Design review of a minibinder for an LD-carboxypeptidase domain

The target was an LD-carboxypeptidase N-terminal domain-containing protein from Burkholderiaceae.

Target sequence: MIELMDPTREIEGGQAAYAPRPASLAGKRVALIENTKYNSDNILKRIGDLLVRDYGAASYKIYRKRYSSVPAHEEILRDVQENCDVMVAGVGDCGSCSSGSVLDGILLEMRNIPSASIITHLFKNTGRAMARQWGDPDYRFLIMEHPIANLPDDLLQQRAETIVGQVVELLLTDPIELRKAA

Starting binder: GRRFKFTFENFEEFFRDMLDEYKENGIDLEEFEEDFNDAFEMFMEEIRDDDDIDDEELFEFFQDIFEDLMEEYQ

Backbone model:
């Protein structure tokens, strides 16, 4: 039994952890939650630009966490709920910040915001361990190649272009259905 | 289920998985110590609101876990 502590939310069809997905990003407002690590904001903005340019998102708003290793504070979570339709968090490039970015996704999914957390491959197991501690060992997050912090702009663009399709897929497809299709 | 309080048993298990990944990837154990401390602070914020557990008791438990992990991988 999954312990969901949002008493105002009804769970139907066994889709307890994930927000309902929109049919497309057309017209959607994207929250970008960067974690203060070097290039975190730069890579997320590049992803946001691609979502607007190629997938019809209306806009994005970037949020800066207080520290990389903590979940987004209540003020950020509330503002995203009120002003955005989907969220992308990242990029976690250490064990504690990877855990934090995964947790950002979990927390916003519980608040009905479809979310894509991005961490680097060196910390994929730590990200999985965090998801397990929050009751969903199969929680879907995305893996980007490490490193990010020392990359020049052209390589950051390349990384954003490489991952954006996966971001869109995760924001538009029920993650439980993604597992079945795989 | 999907929102769990992080228990002491699961806390140690999480950090063991984290340490294993650091060793597997050749990441410096001093970086593990820093990231351990950061993650512990994150979990303290999630744990303490709902319980009688005081900060000194949590800190001692945290130190015991860290010492056990370091001994296991010396």
């Amino acid at each position: 039994m999954i312990e969901l502590m949002d008493p105002t939310r009804e769970i139907e069809g066994g889709q307890a952890a994930y927000a309902p997905r929109p049919a497309s990003l057309a017209g959607k407002r994207v929250a970008l939650i960067e974690n203060t690590k070097y290039n975190s904001d730069n890579i997320l903005k590049r992803i946001g630009d691609l979502l607007v340019r190629d997938y019809g998102a209306a806009s994005y708003k970037i949020y800066r966490k207080r520290y990389s290793s903590v979940p987004a504070h209540e003020e950020i979570l509330r503002d995203v709920q009120e002003n955005c339709d989907v969220m992308v968090a990242g990029v976690g490039d250490c064990g504690s910040c990877s855990s934090g970015s995964v947790l950002d996704g979990i927390l916003l999914e519980m608040r009905n915001i479809p979310s894509a957390s991005i961490i680097t491959h060196l910390f994929k197991n730590t990200g999985r361990a965090m998801a397990r501690q929050w009751g969903d060992p199969d929680y879907r997050f995305l893996i980007m190649e490490h490193p990010i912090a020392n990359l020049p702009d052209d390589l950051l663009q390349q990384r954003a272009e490489t991952i954006v399709g996966q971001v869109v897929e995760l924001l538009l497809t029920d993650p439980i259905e993604l597992r079945k299709a795989a | 289920g999907r929102r769990f309080k992080f228990t002491f048993e699961n806390f140690e298990e999480f950090f063991r998985d984290m340490l294993d990944e650091y060793k597997e990837n050749g990441i410096d154990l001093e970086e593990f110590e820093e990231d351990f401390n950061d993650a512990f602070e994150m979990f303290m914020e999630e744990i303490r609101d709902d319980d009688d557990i005081d900060d000194e008791e949590l800190f001692e438990f945290f130190q015991d876990i860290f010492e056990d992990l370091m001994e296991e991988y010396q």

All structures and binding outcomes here were computed, and none came from an assay.

Trial 1. Where N10R+E34N was made, the binder's predicted affinity fell sharply from that of the starting design. Binder Asn10, in the N-terminal loop, had rested on and hydrogen-bonded to target Gln133, while binder Glu34 in helix 2 had no lasting contact. The variant could not be placed reliably, leaving the cause unclear, and both mutations were dropped.

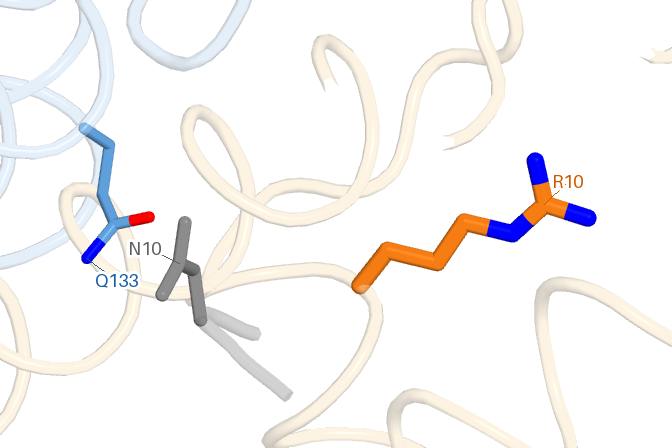
N10R near target Gln133, overlaid on the earlier pose, with the old side chain gray, the new one orange and target residues blue. Dashes in these pictures mark polar contacts in a single prediction; the text goes by what most predictions agree on, which may be fewer bonds.

Trial 2. Provided F4L+E13I+F14L was present, the binder's modelled hold loosened greatly, with no dependable pose. Binder Phe4 had lain against target Trp134, and in helix 1 Glu13 had grazed target Gln133 while Phe14 covered target Thr126, Ala129, Met130 and Gln133. Two leucines may have offered too little surface to replace the rings. The starting design remained the current lead.

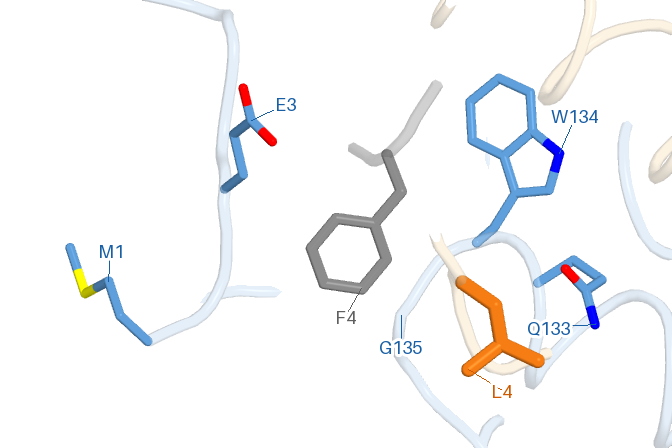
F4L overlaid on the earlier pose, near target Gln133, Trp134 and Gly135.

Trial 3. N10R+E21D+I47F was expected to strengthen the complex, and it became the current lead. In a shifted pose, binder Asp21 in helix 1 gave up glutamate's hydrogen bond to the target Lys124 backbone but added one to the Asn125 side chain, keeping those to Thr126 and the Asn125 backbone. A shorter carboxylate plausibly fitted these donors better. Binder Arg10 and Phe47 only brushed target Gln133 and Pro7, respectively. No mutation was isolated, but Arg10 was evidently tolerable here.

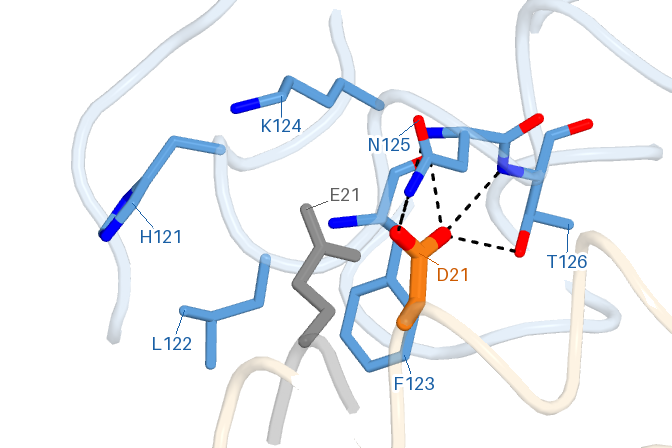
E21D beside target residues His121 through Thr126.

Trial 4. Modeling suggested that, upon D17K+D21I, the binder lost much of its affinity, and no credible pose emerged. Binder Asp17 in helix 1 had formed a salt bridge with target Arg132, which lysine would be expected to repel. Isoleucine could not accept binder Asp21's hydrogen bonds from target Asn125 and Thr126. Either change could explain the loss, and neither was kept.

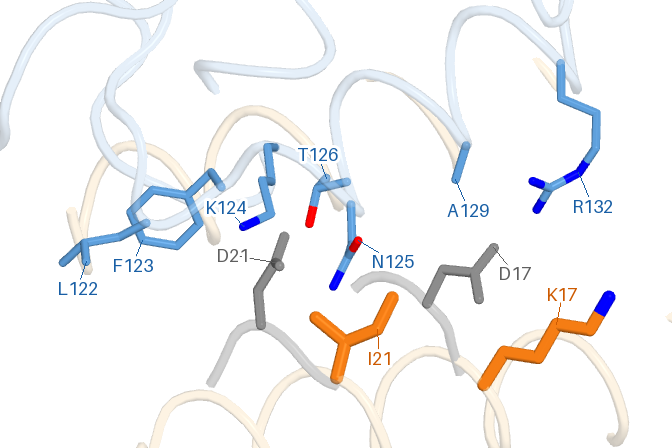
D21I and D17K overlaid on the earlier pose, near target Asn125, Thr126 and Arg132.

Trial 5. The way I saw it, D38G+M42I+E45Y was a predicted gain for binding, and all three helix 2 mutations entered the current lead. Binder Gly38 lost aspartate's hydrogen bond to target Ser96. Binder Ile42 kept target Pro71 and traded Met130 for Ser69, Val70 and Ser99, while binder Tyr45 reached target Pro71 and His73, where glutamate had made no stable contact. Exchanging two acids for uncharged residues may have suited this uncharged patch.

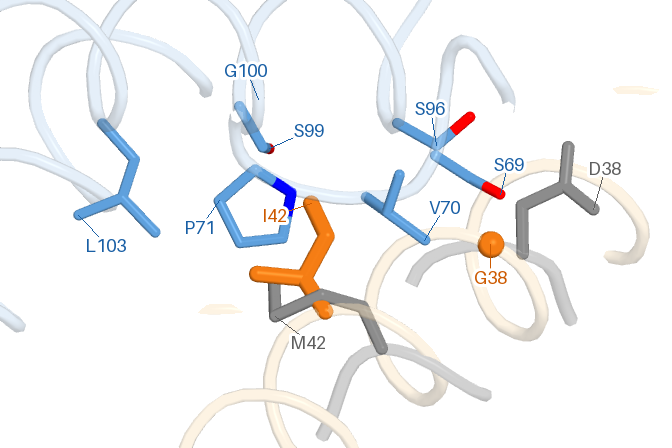
M42I and D38G near target Ser69, Val70, Pro71, Ser96 and Ser99.

Trial 6. As a result of K5N+D50L, predicted affinity decreased, and the pair was discarded. Binder loop residue 5 touched target Glu10 before and after, though asparagine lacked lysine's complementary charge. Binder loop residue 50 stayed clear of the target. Elsewhere, binder Phe6 left target Gln133, and binder Ile42 and Glu46 left target Pro71, losses the mutated sites did not readily explain.

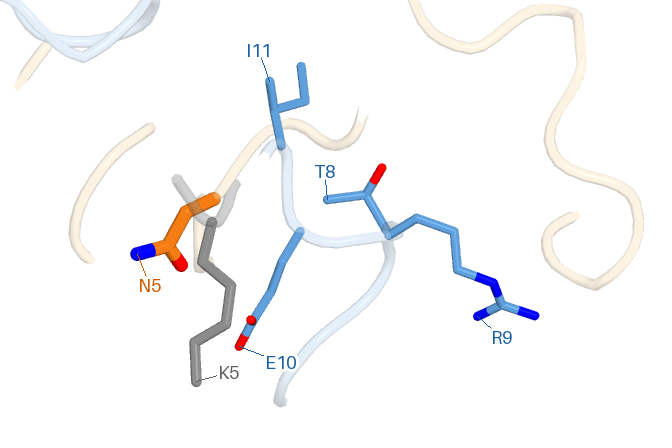
K5N beside target Thr8, Arg9, Glu10 and Ile11.

Trial 7. Where D21E+L58V was made, modelled affinity slipped, so the current lead stood. Binder Glu21 regained the target Lys124 backbone but lost Leu122 and the hydrogen bond to the Asn125 side chain. Binder Val58 in helix 3 lost leucine's faint contact with target Met5. The pose moved, taking binder Phe6 and Phe11 off target Gln133. This supported aspartate at position 21 without isolating it.

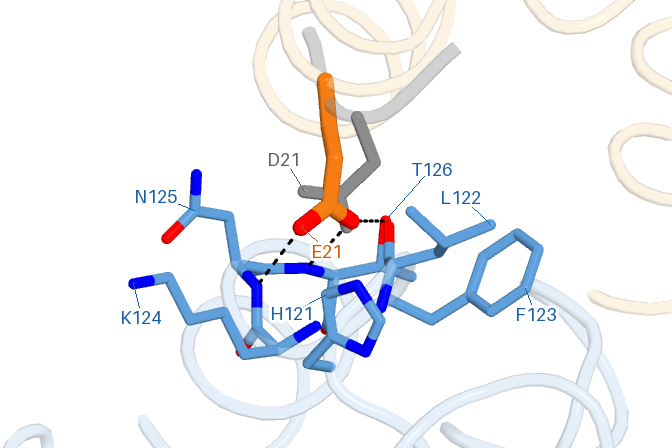
D21E beside target residues His121 through Thr126.

Trial 8. Provided Y22H+I27L+E46M was present, the binder's predicted grip held about steady, and the current lead was retained. Binder Tyr22 in helix 1 had hydrogen-bonded to the target Gly95 backbone and leaned on Phe123, whereas the shorter histidine merely skimmed Phe123. Binder Leu27 kept isoleucine's contact with target Phe123, and binder Met46 kept glutamate's with target Pro71, Leu103 and Trp134. Methionine's better match to that nonpolar patch may have offset the lost bond.

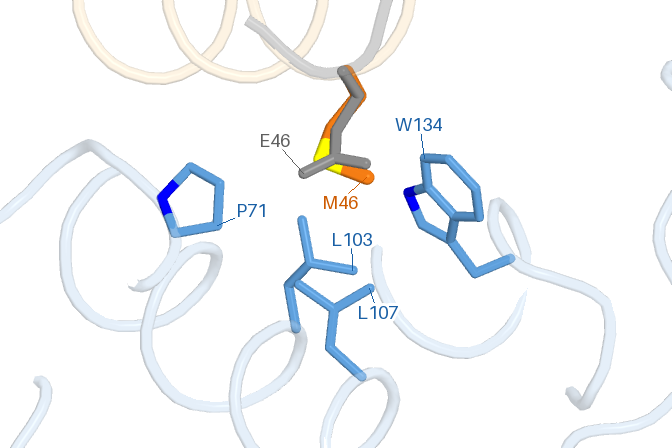
E46M among target Pro71, Leu103, Leu107 and Trp134.

Trial 9. R3K+F4M+I27L was expected to leave the complex about as stable as before, and it was not carried forward. Binder Lys3 moved from target Ile11 to Glu12, pairing backbones with it. Binder Met4 kept target Trp134, lost Gln133, touched Gly13 and paired backbones with Ile11. Binder Leu27 again met target Phe123. The loop seemed able to accommodate a flexible nonpolar residue at position 4.

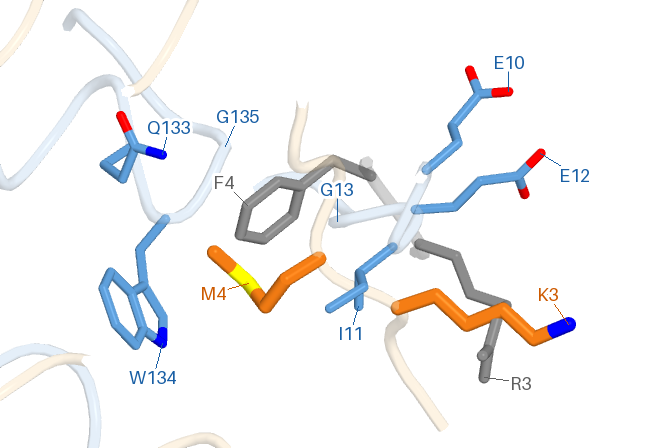
F4M and R3K near target Ile11, Glu12, Gly13 and Trp134.

Trial 10. Modeling suggested that, upon R2N+R10N+F14M, the binder lost substantial affinity, and the set was rejected. Binder position 2 was marginal either way. Binder Asn10 lacked arginine's hydrogen bonds to the target Arg132 and Gln133 backbones, and binder Met14 only grazed the helix where phenylalanine had sat on target Ala129 and Met130. The pose shifted, and binder Phe43 also left target Met130. As in trial 2, losing the Phe14 ring was a plausible contributor.

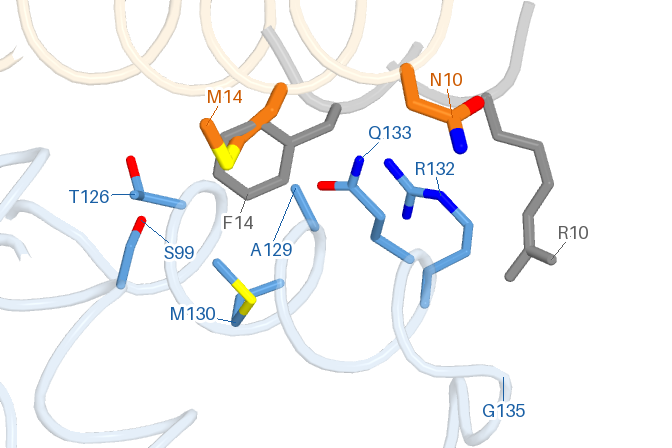
F14M and R10N near target Ala129, Met130, Arg132 and Gln133.

Trial 11. To my eye, D20T+E57A was a computed gain for binding, and it became the current lead. Binder residue 20 in helix 1 scarcely reached target Asn125 before or after, and binder residue 57 in helix 3 had no persistent contact, so local contacts did not explain the gain. In the new pose, binder Phe4 met target Met110, binder Ile42 met target Met130, and binder Thr7 hydrogen-bonded to target Gln133. Removing two negative charges may have helped indirectly.

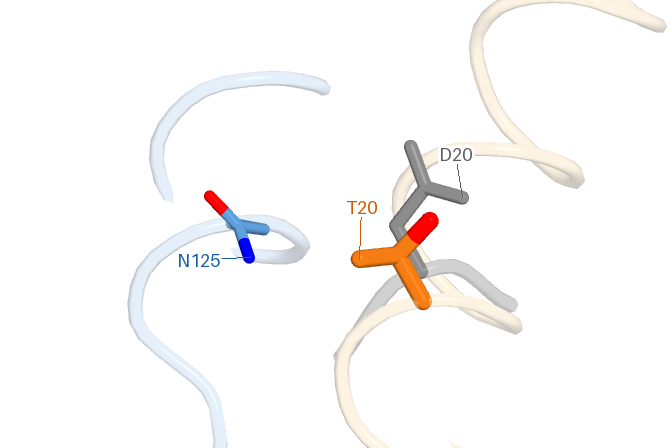
D20T beside target Asn125.

Trial 12. As a result of D17V+A39V, modelled affinity decreased, and neither mutation was kept. Binder Val17 stayed on target Ala129 and added Asn125, but could not form the salt bridge with Arg132, which binder Glu13 also left. In helix 2, binder Val39 pressed on target Ser96 more than alanine had, while binder Asp35 lost its bond to the target Gly95 backbone. The added packing apparently did not repay the polar losses.

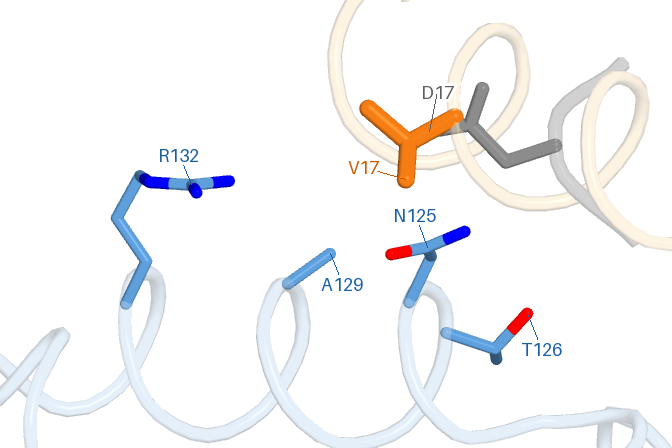
D17V near target Asn125, Thr126, Ala129 and Arg132.

Trial 13. Where D17V+Y22H was made, predicted affinity declined, leaving the current lead in place. Binder Val17 again forfeited the bridge to target Arg132, and binder His22 kept target Phe123 but lost Gly95. Binder Phe4 also left target Met110. A second decline with Val17 pointed toward the salt bridge, although His22 could have contributed.

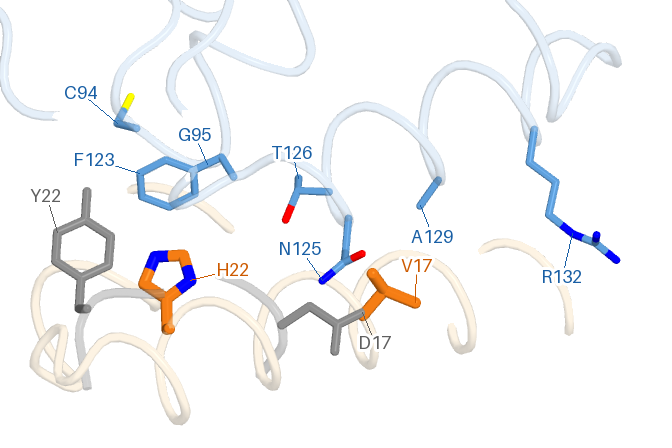
D17V and Y22H near target Gly95, Phe123, Ala129 and Arg132.

Trial 14. Provided K5E+Y22H+E46M was present, the binder's computed hold loosened, and the set was dropped. Binder Lys5 had paired backbones with target Trp134, but in a shifted pose Glu5 only brushed target Asp6, perhaps disfavored by nearby acids. Binder His22 lost the bond to target Gly95, while binder Met46 added target Pro71 and Leu103 to Trp134. Those two mutations had been tolerated in trial 8, which cast suspicion on K5E, though the background differed.

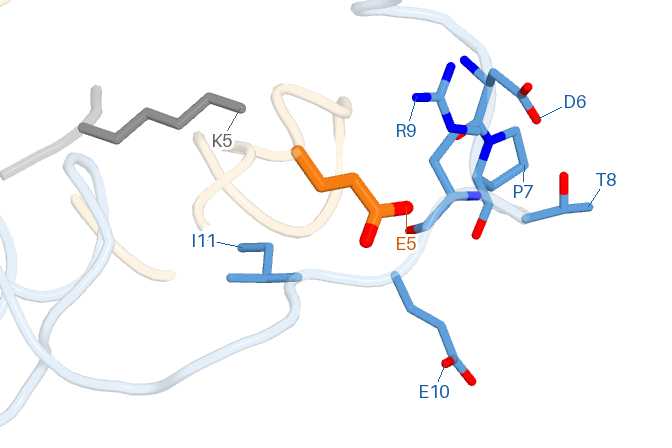
K5E near target Asp6, Arg9 and Glu10, with the old binder overlaid on the new pose.

Trial 15. T7L+E41A was expected to weaken the complex, and it was not adopted. Binder Thr7 had hydrogen-bonded through its backbone to target Gln133, whereas Leu7 lay against target Leu4. Binder Ala41 in helix 2 gained only glancing contact with target Ser69 and Val70. Binder Phe4 left target Met110 and binder Phe6 left target Gln133 and Trp134, suggesting that leucine had drawn the loop out of position.

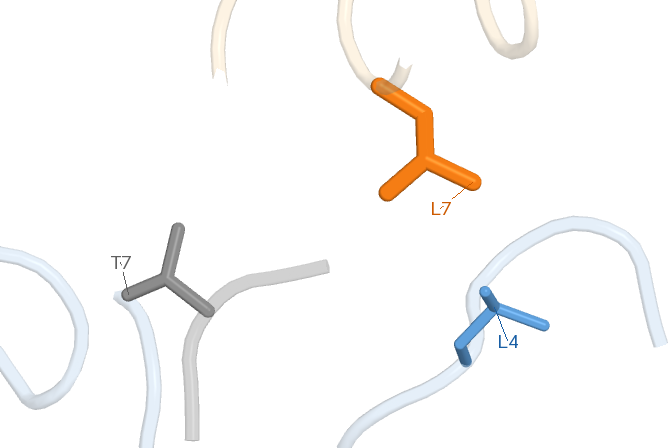
T7L beside target Leu4, with the old binder overlaid on the new pose.

The best design came from trial 11 and carried N10R+D20T+E21D+D38G+M42I+E45Y+I47F+E57A. It was predicted to bind far better than the start, with a confidently modelled interface.

Final binder: GRRFKFTFERFEEFFRDMLTDYKENGIDLEEFEEDFNGAFEIFMYEFRDDDDIDDEALFEFFQDIFEDLMEEYQ

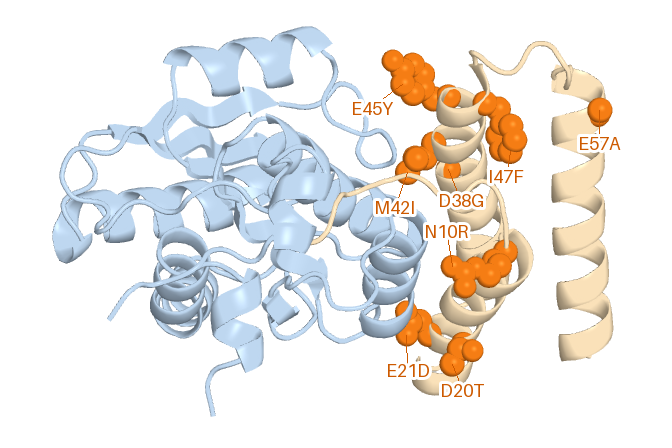
The final complex, with the target pale blue, the binder pale orange and side chains that differ from the start as orange spheres.

Overall, the predictions favored a binder built around target Leu122 through Trp134, though no mutation was tested alone. In binder helix 1, they favored an aromatic ring at 14 over target Ala129 and Met130, an acid at 17 for target Arg132, and aspartate at 21 for target Asn125 and Thr126. Binder Tyr22 bonded to target Gly95, although histidine was tolerated once. In helix 2, binder Asp35 bonded to target Gly95 and Ser96, while nonpolar Ile42 and Phe43 covered target Met130. The binder's N-terminal loop did best with a large nonpolar residue at 4, near target Ile106, Met110 and Tyr139, and with Lys5 and Thr7 pairing backbones with target Trp134 and Gln133. The predictions argued against replacing binder Phe14, removing the acid at 17 or 21, giving up lysine at 5, or placing leucine at 7.